Student: The target is a response regulatory domain-containing protein from Bacteroidota: MTKLFKFFLAICLIKKKIEMNIINNKLDKIDKTILIVDDNPDYLKEMEEVVGSFGFKTIIANGQKKAEEILEHTKPDLAIYDLVMEKDDSGFILSYRTKKKYPNLPIIMISAVTSKRGMTFSLDTKLEKQWIKADVFLPKGIRYDQLHREIEKLLKM
The starting minibinder is: PLPEHKRLEAAYNASTDPQEKLALVKQMLRAYEALADNGEDKYAREAFFLRSEIKRQDPAIFELD

The predicted pose of the binder on its target:
Amino acid sequence: MTKLFKFFLAICLIKKKIEMNIINNKLDKIDKTILIVDDNPDYLKEMEEVVGSFGFKTIIANGQKKAEEILEHTKPDLAIYDLVMEKDDSGFILSYRTKKKYPNLPIIMISAVTSKRGMTFSLDTKLEKQWIKADVFLPKGIRYDQLHREIEKLLKM
Amino acid sequence: PLPEHKRLEAAYNASTDPQEKLALVKQMLRAYEALADNGEDKYAREAFFLRSEIKRQDPAIFELD
């Protein structure tokens, strides 16, 4: 047995340890559950598939009432709410009630509404974060790789 | 007589002092939170629209804090 052969065996063992760490990280994601709330059934189905492809378990709700029923009995690890559902403010009311029940539950607000009707979506200042009961605002056109990174950031992964 | 949150909005609109305006914005936030906490969830919506209105009219207030 040459020294070169022992060196290659050591490299192979290191590579297997790296691969095992990747597998364990995927298993940690399977233990996380994401609540997705939107009254548009096509978008809700798309989000369920996309978030599932990230490796998370998903719970879906087609409106504020269904989401509140789920939250009575289940605490998800993160929630994604559409801003405009049955009413223009349903997403904000749901976020407020969710944070009141679960103060540390991360909430991503997703909306097609940007600056329309004089509304602006920003959490850039300390005062804005105190004013709005959501952790992150994202547009519905956001790239899914960016959505994945925001979810992992809020889950501290 | 006007409710406290409406009195605060009137005082904000009358003020020309940026530090006074910042203090009034913080008081308005607390007044709206108290209303929403008492089961008047519509005030969470009203606070959101008020924030958007203030940010459009005088965005510098949000940077003073």
Where is the site?

Tutor: It spans target helix residues including Phe92, Ile93, Tyr96, Arg97 and Trp131, and loop residues including Met119 and Phe121. Every structure and binding outcome here is computed, not measured. The starting binder, our first lead, cannot be placed reliably on the target.

Student: Is a binder with arginine in place of Lys55 and leucine in place of Phe62 worth pursuing?

Tutor: No, it is predicted to bind worse. The replacements sit in helices 3 and 4, but neither design docks convincingly, so contacts cannot explain it.

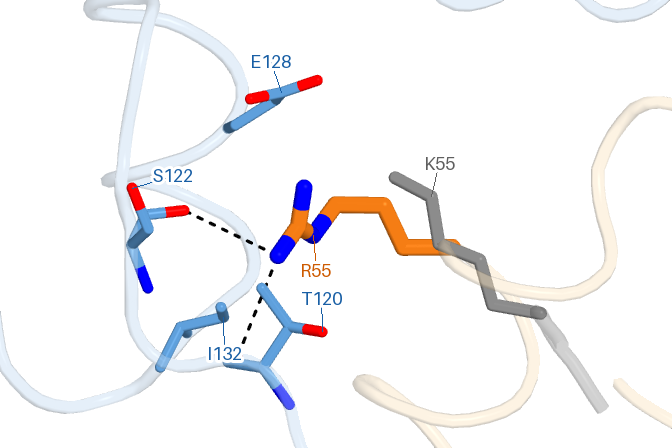
Arginine replacing Lys55 near target Thr120, Ser122 and Glu128, with the old binder overlaid on the new pose (old side chain gray, new orange, target blue). Throughout, dashed lines are the polar contacts of just the one model drawn; the discussion ignores those that don't recur across predictions.

Student: With tyrosine in place of Lys6, valine in place of Ala36 and glutamate in place of Ser52, is binding stronger or weaker?

Tutor: Far stronger, by prediction, making this the current lead. A definite pose appears. Val36, in helix 2, nestles against target Ile93, Tyr96 and Arg97, with a backbone hydrogen bond to that arginine. Glu52, in helix 3, lies against target Met119 and Phe121, while Tyr6 makes no lasting contact. The larger Val36 and Glu52 may fill gaps, though neither is tested alone.

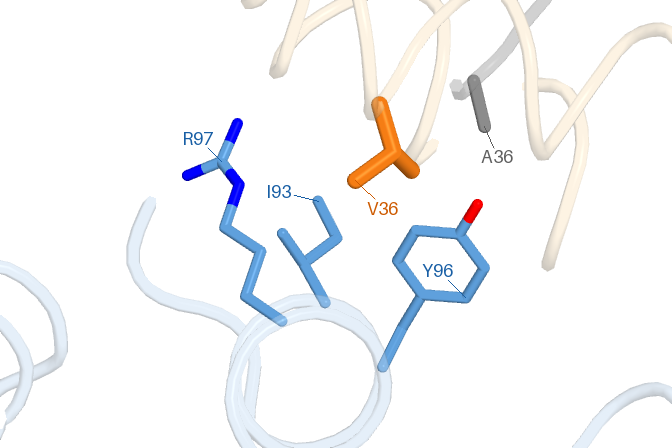
Valine replacing Ala36 beside target Ile93, Tyr96 and Arg97.

Student: Are arginine in place of Val36, glutamate in place of Asp37 and leucine in place of Glu52 predicted to strengthen binding?

Tutor: No, it appears far weaker, and the pose becomes uncertain. Asp37 had hydrogen-bonded to target Tyr96 and formed a salt bridge with target Lys100. Arginine may also be too bulky and positive for valine's spot beside target Arg97.

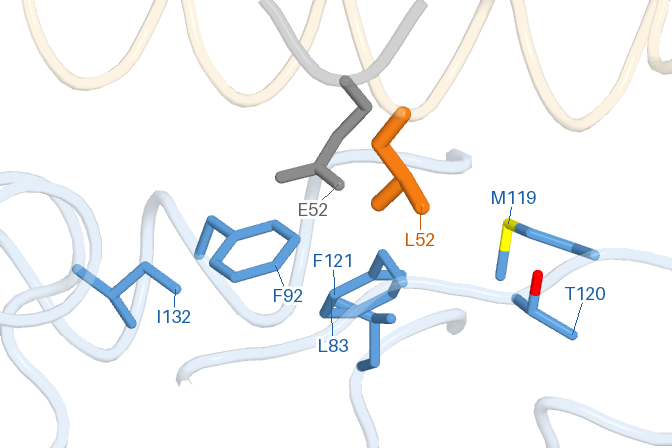
Leucine replacing Glu52 near target Met119 and Phe121.

Student: Is serine in place of Lys55, with glutamine in place of Arg56, worth pursuing?

Tutor: No, predicted binding is far worse, with no dependable pose. Lys55 had bridged to target Glu128 and hydrogen-bonded to target Ser122 and the Thr120 backbone; Arg56 only grazed target Arg117. Serine's lack of reach and charge seems the likelier cause.

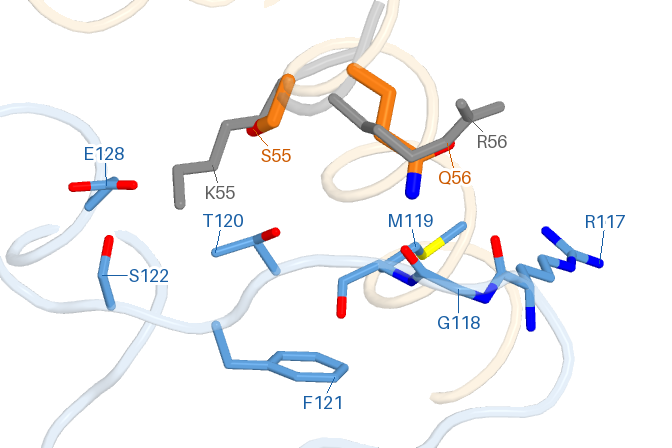
Serine replacing Lys55 and glutamine replacing Arg56, overlaid on the earlier pose, near target Arg117 and Glu128.

Student: Stronger or weaker with alanine in place of Val36 and glutamate in place of Phe49?

Tutor: Much weaker in the model, which cannot settle on a pose. Phe49 had rested among target Val84, Phe92, Arg117, Met119 and Phe121. A charge probably suits that largely greasy patch poorly, and alanine offers less surface than valine.

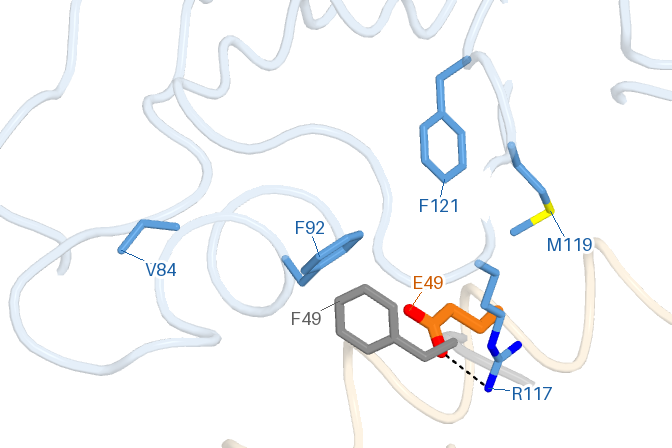
Glutamate replacing Phe49 near target Val84, Phe92 and Met119.

Student: Should histidine in place of Lys26 and glutamine in place of Glu63 bind more strongly?

Tutor: Yes, predicted binding improves, and this becomes the current lead. His26 leans on target Leu127, which lysine only brushed, and binder Phe48 gains contact with target Trp131. Gln63, like the glutamate, skims target Thr125. Closer packing may explain the gain, although Glu52 leaves target Met119.

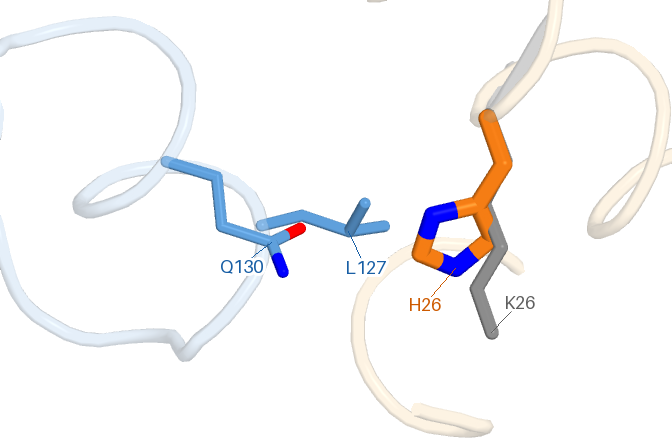
Histidine replacing Lys26 beside target Leu127 and Gln130.

Student: Is tyrosine in place of Leu35, with glutamine in place of Arg51, worth pursuing?

Tutor: Yes, it is predicted to bind better and takes over as the current lead. Position 35 has no lasting target contact either way, and Gln51 meets target Trp131 as arginine did. Glu52 regains target Met119, but the contacts explain little else.

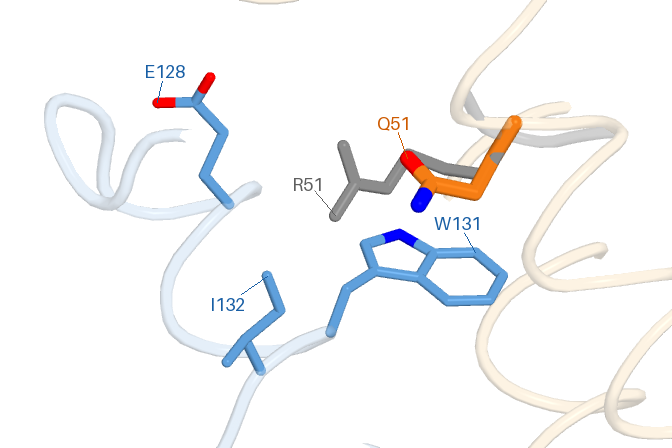
Glutamine replacing Arg51 near target Glu128, Trp131 and Ile132.

Student: Stronger or weaker with methionine in place of Phe49 and serine in place of Gln63?

Tutor: Neither; the prediction is comparable, so the current lead stays. Met49 keeps target Phe92 but gives up Val84, Arg117 and Met119, and Ser63 loses a faint touch on target Thr125. Staying hydrophobic at 49 may be enough.

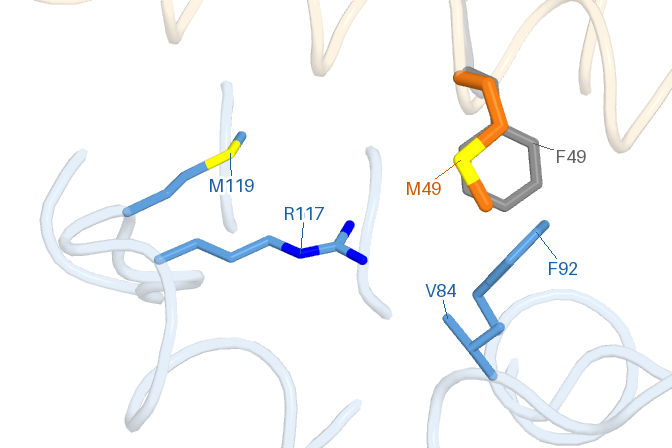
Methionine replacing Phe49 near target Val84, Phe92, Arg117 and Met119.

Student: Are tryptophan in place of Asp37 and isoleucine in place of Glu52 predicted to bind more strongly?

Tutor: No, far more weakly. Ile52 retains target Met119 and Phe121. Trp37 lies against target Lys100 but forfeits the salt bridge and the hydrogen bond to target Tyr96, plausibly the greater cost.

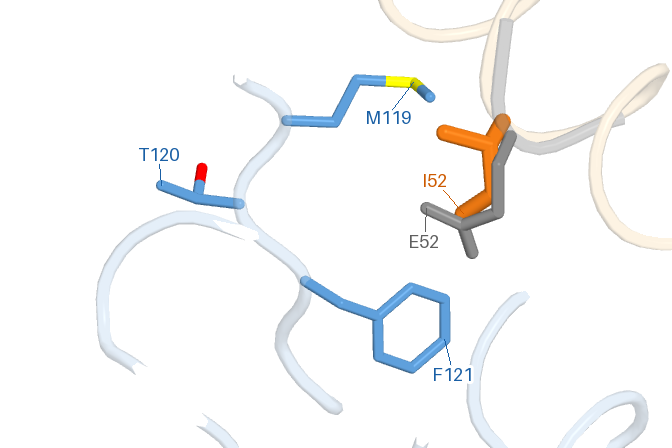
Isoleucine replacing Glu52 beside target Met119, Thr120 and Phe121.

Student: Is phenylalanine in place of Leu29, with leucine in place of Gln51, worth pursuing?

Tutor: No, modelled binding worsens. Both still meet target Trp131, but position 29 loses target Gln130. Binder Met28 and Tyr32 leave that tryptophan, and Val25 leaves target Leu127, suggesting the bigger ring displaces helix 2.

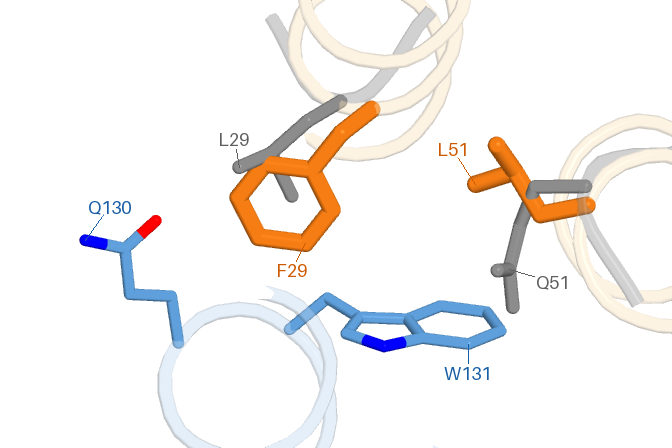
Phenylalanine replacing Leu29 and leucine replacing Gln51 near target Gln130 and Trp131.

Student: Stronger or weaker with asparagine in place of Asp41 and phenylalanine in place of Arg56?

Tutor: Weaker, the model says. Asp41 had a salt bridge to target Arg97 and a hydrogen bond to target Gln64; of those links, neutral asparagine keeps just a hydrogen bond to the arginine. Phe56 adds packing along target Arg117 to Met119, apparently without compensating.

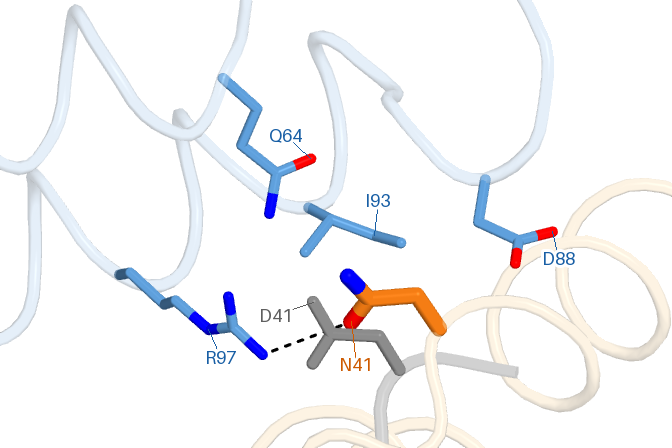
Asparagine replacing Asp41 near target Gln64, Asp88, Ile93 and Arg97.

Student: Should aspartate in place of Glu33 and lysine in place of Arg45 bind more strongly?

Tutor: No, predicted binding weakens. Asp33 still touches target Tyr96, and Lys45 keeps target Ser90 and Phe92 while adding a salt bridge to target Asp88. Binder Asp37 loses packing against that tyrosine, but the drop has no clear explanation.

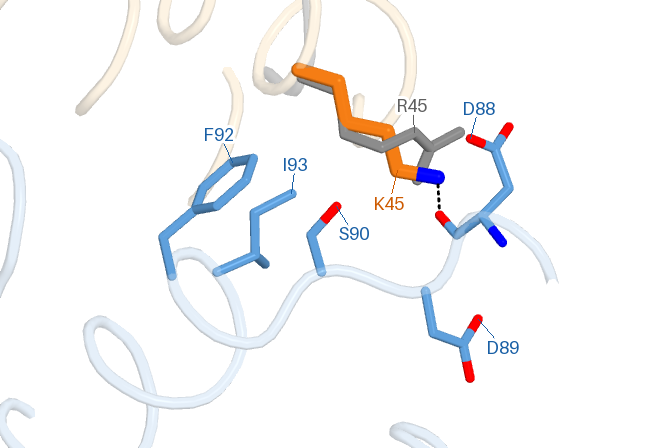
Lysine replacing Arg45 near target Asp88, Ser90 and Phe92.

Student: Is a mutant with glutamine in place of Asp37, proline in place of Asp41 and lysine in place of Arg56 worth pursuing?

Tutor: No, it is expected to bind far worse, and docks unreliably. The charges pairing with target Lys100 and Arg97 both vanish, and proline may disturb helix 3. Arg56 had only brushed target Gly118.

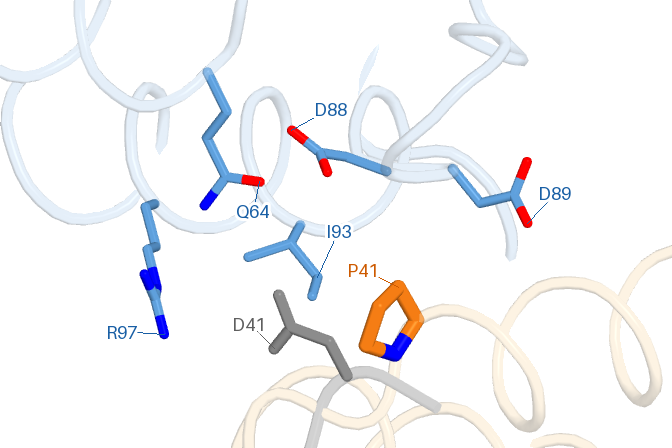
Proline replacing Asp41 near target Gln64, Ile93 and Arg97.

Student: Stronger or weaker with glutamate in place of Phe49 and lysine in place of Gln51?

Tutor: Weaker, by prediction. Lys51 still meets target Trp131, but Glu49 merely grazes target Met119, abandoning phenylalanine's other partners, and binder Asp37 loses target Tyr96. Charge again seems ill suited to position 49.

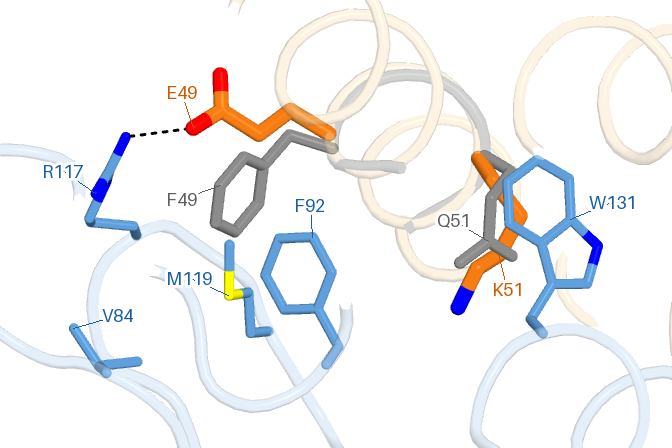
Glutamate replacing Phe49 and lysine replacing Gln51 near target Phe92, Met119 and Trp131.

Student: Are proline in place of Gly39 and asparagine in place of Phe48 predicted to strengthen binding?

Tutor: No, it appears far weaker, without a trustworthy pose. Phe48 had sat among target Phe92, Phe121, Trp131 and Ile132, a hydrophobic cluster that small, polar asparagine probably cannot fill. Proline could also strain the binder loop where glycine skimmed target Arg97.

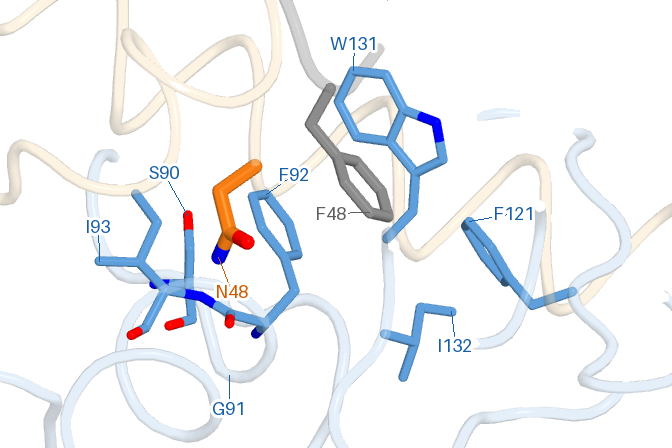
Asparagine replacing Phe48, overlaid on the earlier pose, near target Phe92, Phe121, Trp131 and Ile132.

Student: Is valine in place of Ala44, with leucine in place of Phe48, worth pursuing?

Tutor: No, computed binding is far worse. Leu48 keeps target Phe92 and Trp131 but misses Phe121 and Ile132. Val44 touches target Ile93 as alanine did, yet its bulk may shift neighbors: binder Asp41 loses its hydrogen bond to target Gln64.

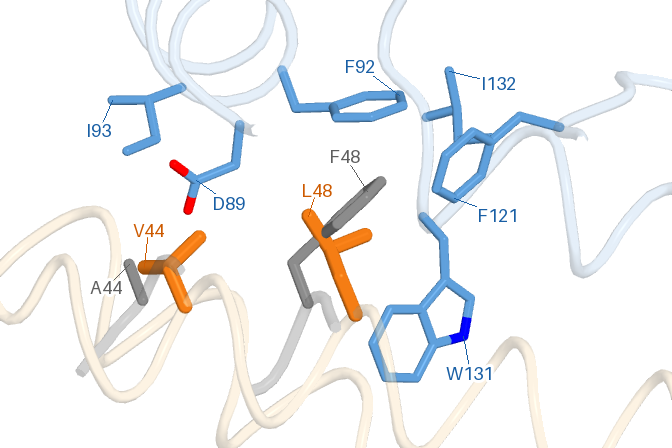
Leucine replacing Phe48 and valine replacing Ala44 near target Phe92, Ile93 and Trp131.

Student: Stronger or weaker with glutamate in place of His26, methionine in place of Gln51 and valine in place of Ile61?

Tutor: Much weaker in the prediction. Glu26, like histidine in the current lead, only grazes target Leu127; Met51 keeps target Trp131; position 61 has no lasting contact. Indirect losses may matter, since binder Met28 leaves that tryptophan and Asp37 leaves target Tyr96.

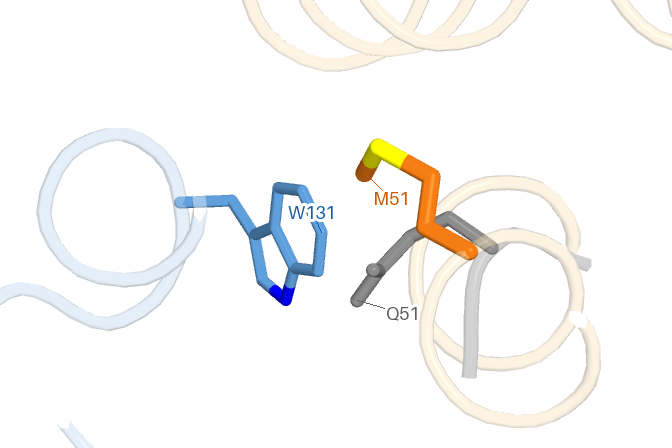
Methionine replacing Gln51 beside target Trp131.

Student: Should asparagine in place of Glu33 and glutamate in place of Asp41 bind more strongly?

Tutor: No, predicted binding is comparable, so the current lead stays. Asn33 still touches target Tyr96. Glu41 preserves the links to target Gln64, Ile93 and Arg97, though it approaches the like-charged target Glu68. Keeping the acid seems to matter more than its length.

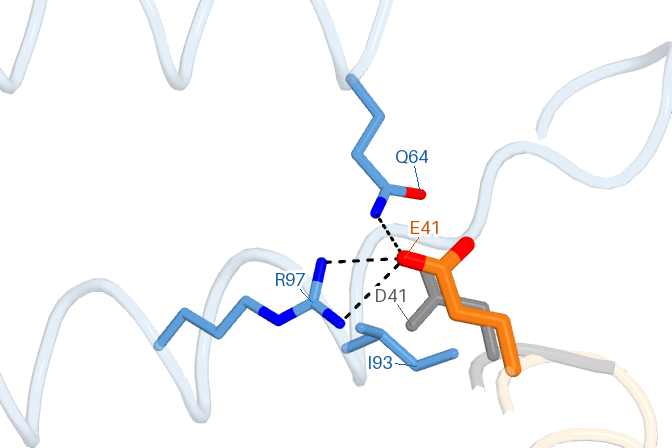
Glutamate replacing Asp41 near target Gln64, Ile93 and Arg97.

Student: Which design is best overall?

Tutor: The one carrying Tyr6, His26, Tyr35, Val36, Gln51, Glu52 and Gln63, predicted to bind far better than the start, with a confidently modelled interface: PLPEHYRLEAAYNASTDPQEKLALVHQMLRAYEAYVDNGEDKYAREAFFLQEEIKRQDPAIFQLD

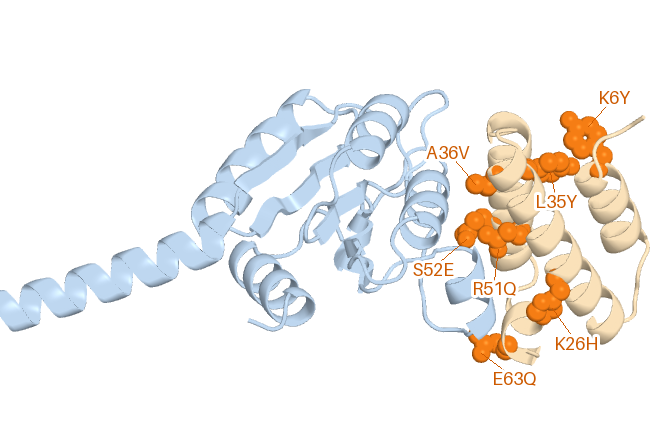
The final complex, target pale blue and binder pale orange, with side chains that differ from the start as orange spheres.

Student: What does this target want from a binder?

Tutor: Replacements came in groups, so individual roles are inferences. The predictions favor a hydrophobic center on binder helices 2 and 3: aromatic Phe48 against target Phe92, Phe121 and Trp131, phenylalanine or methionine at 49, and compact Val36 and Ala44 by target Ile93. Binder Leu29, Tyr32 and Gln51 flank target Trp131, and Glu52 covers target Met119 and Phe121.

Around that center they favor matched charges: Asp37 for target Lys100, an acid at 41 for target Arg97, and Lys55 for target Glu128. They disfavor removing those charges, shrinking Phe48, putting glutamate at 49, adding bulk at 29, 36 or 44, and introducing proline at 39 or 41.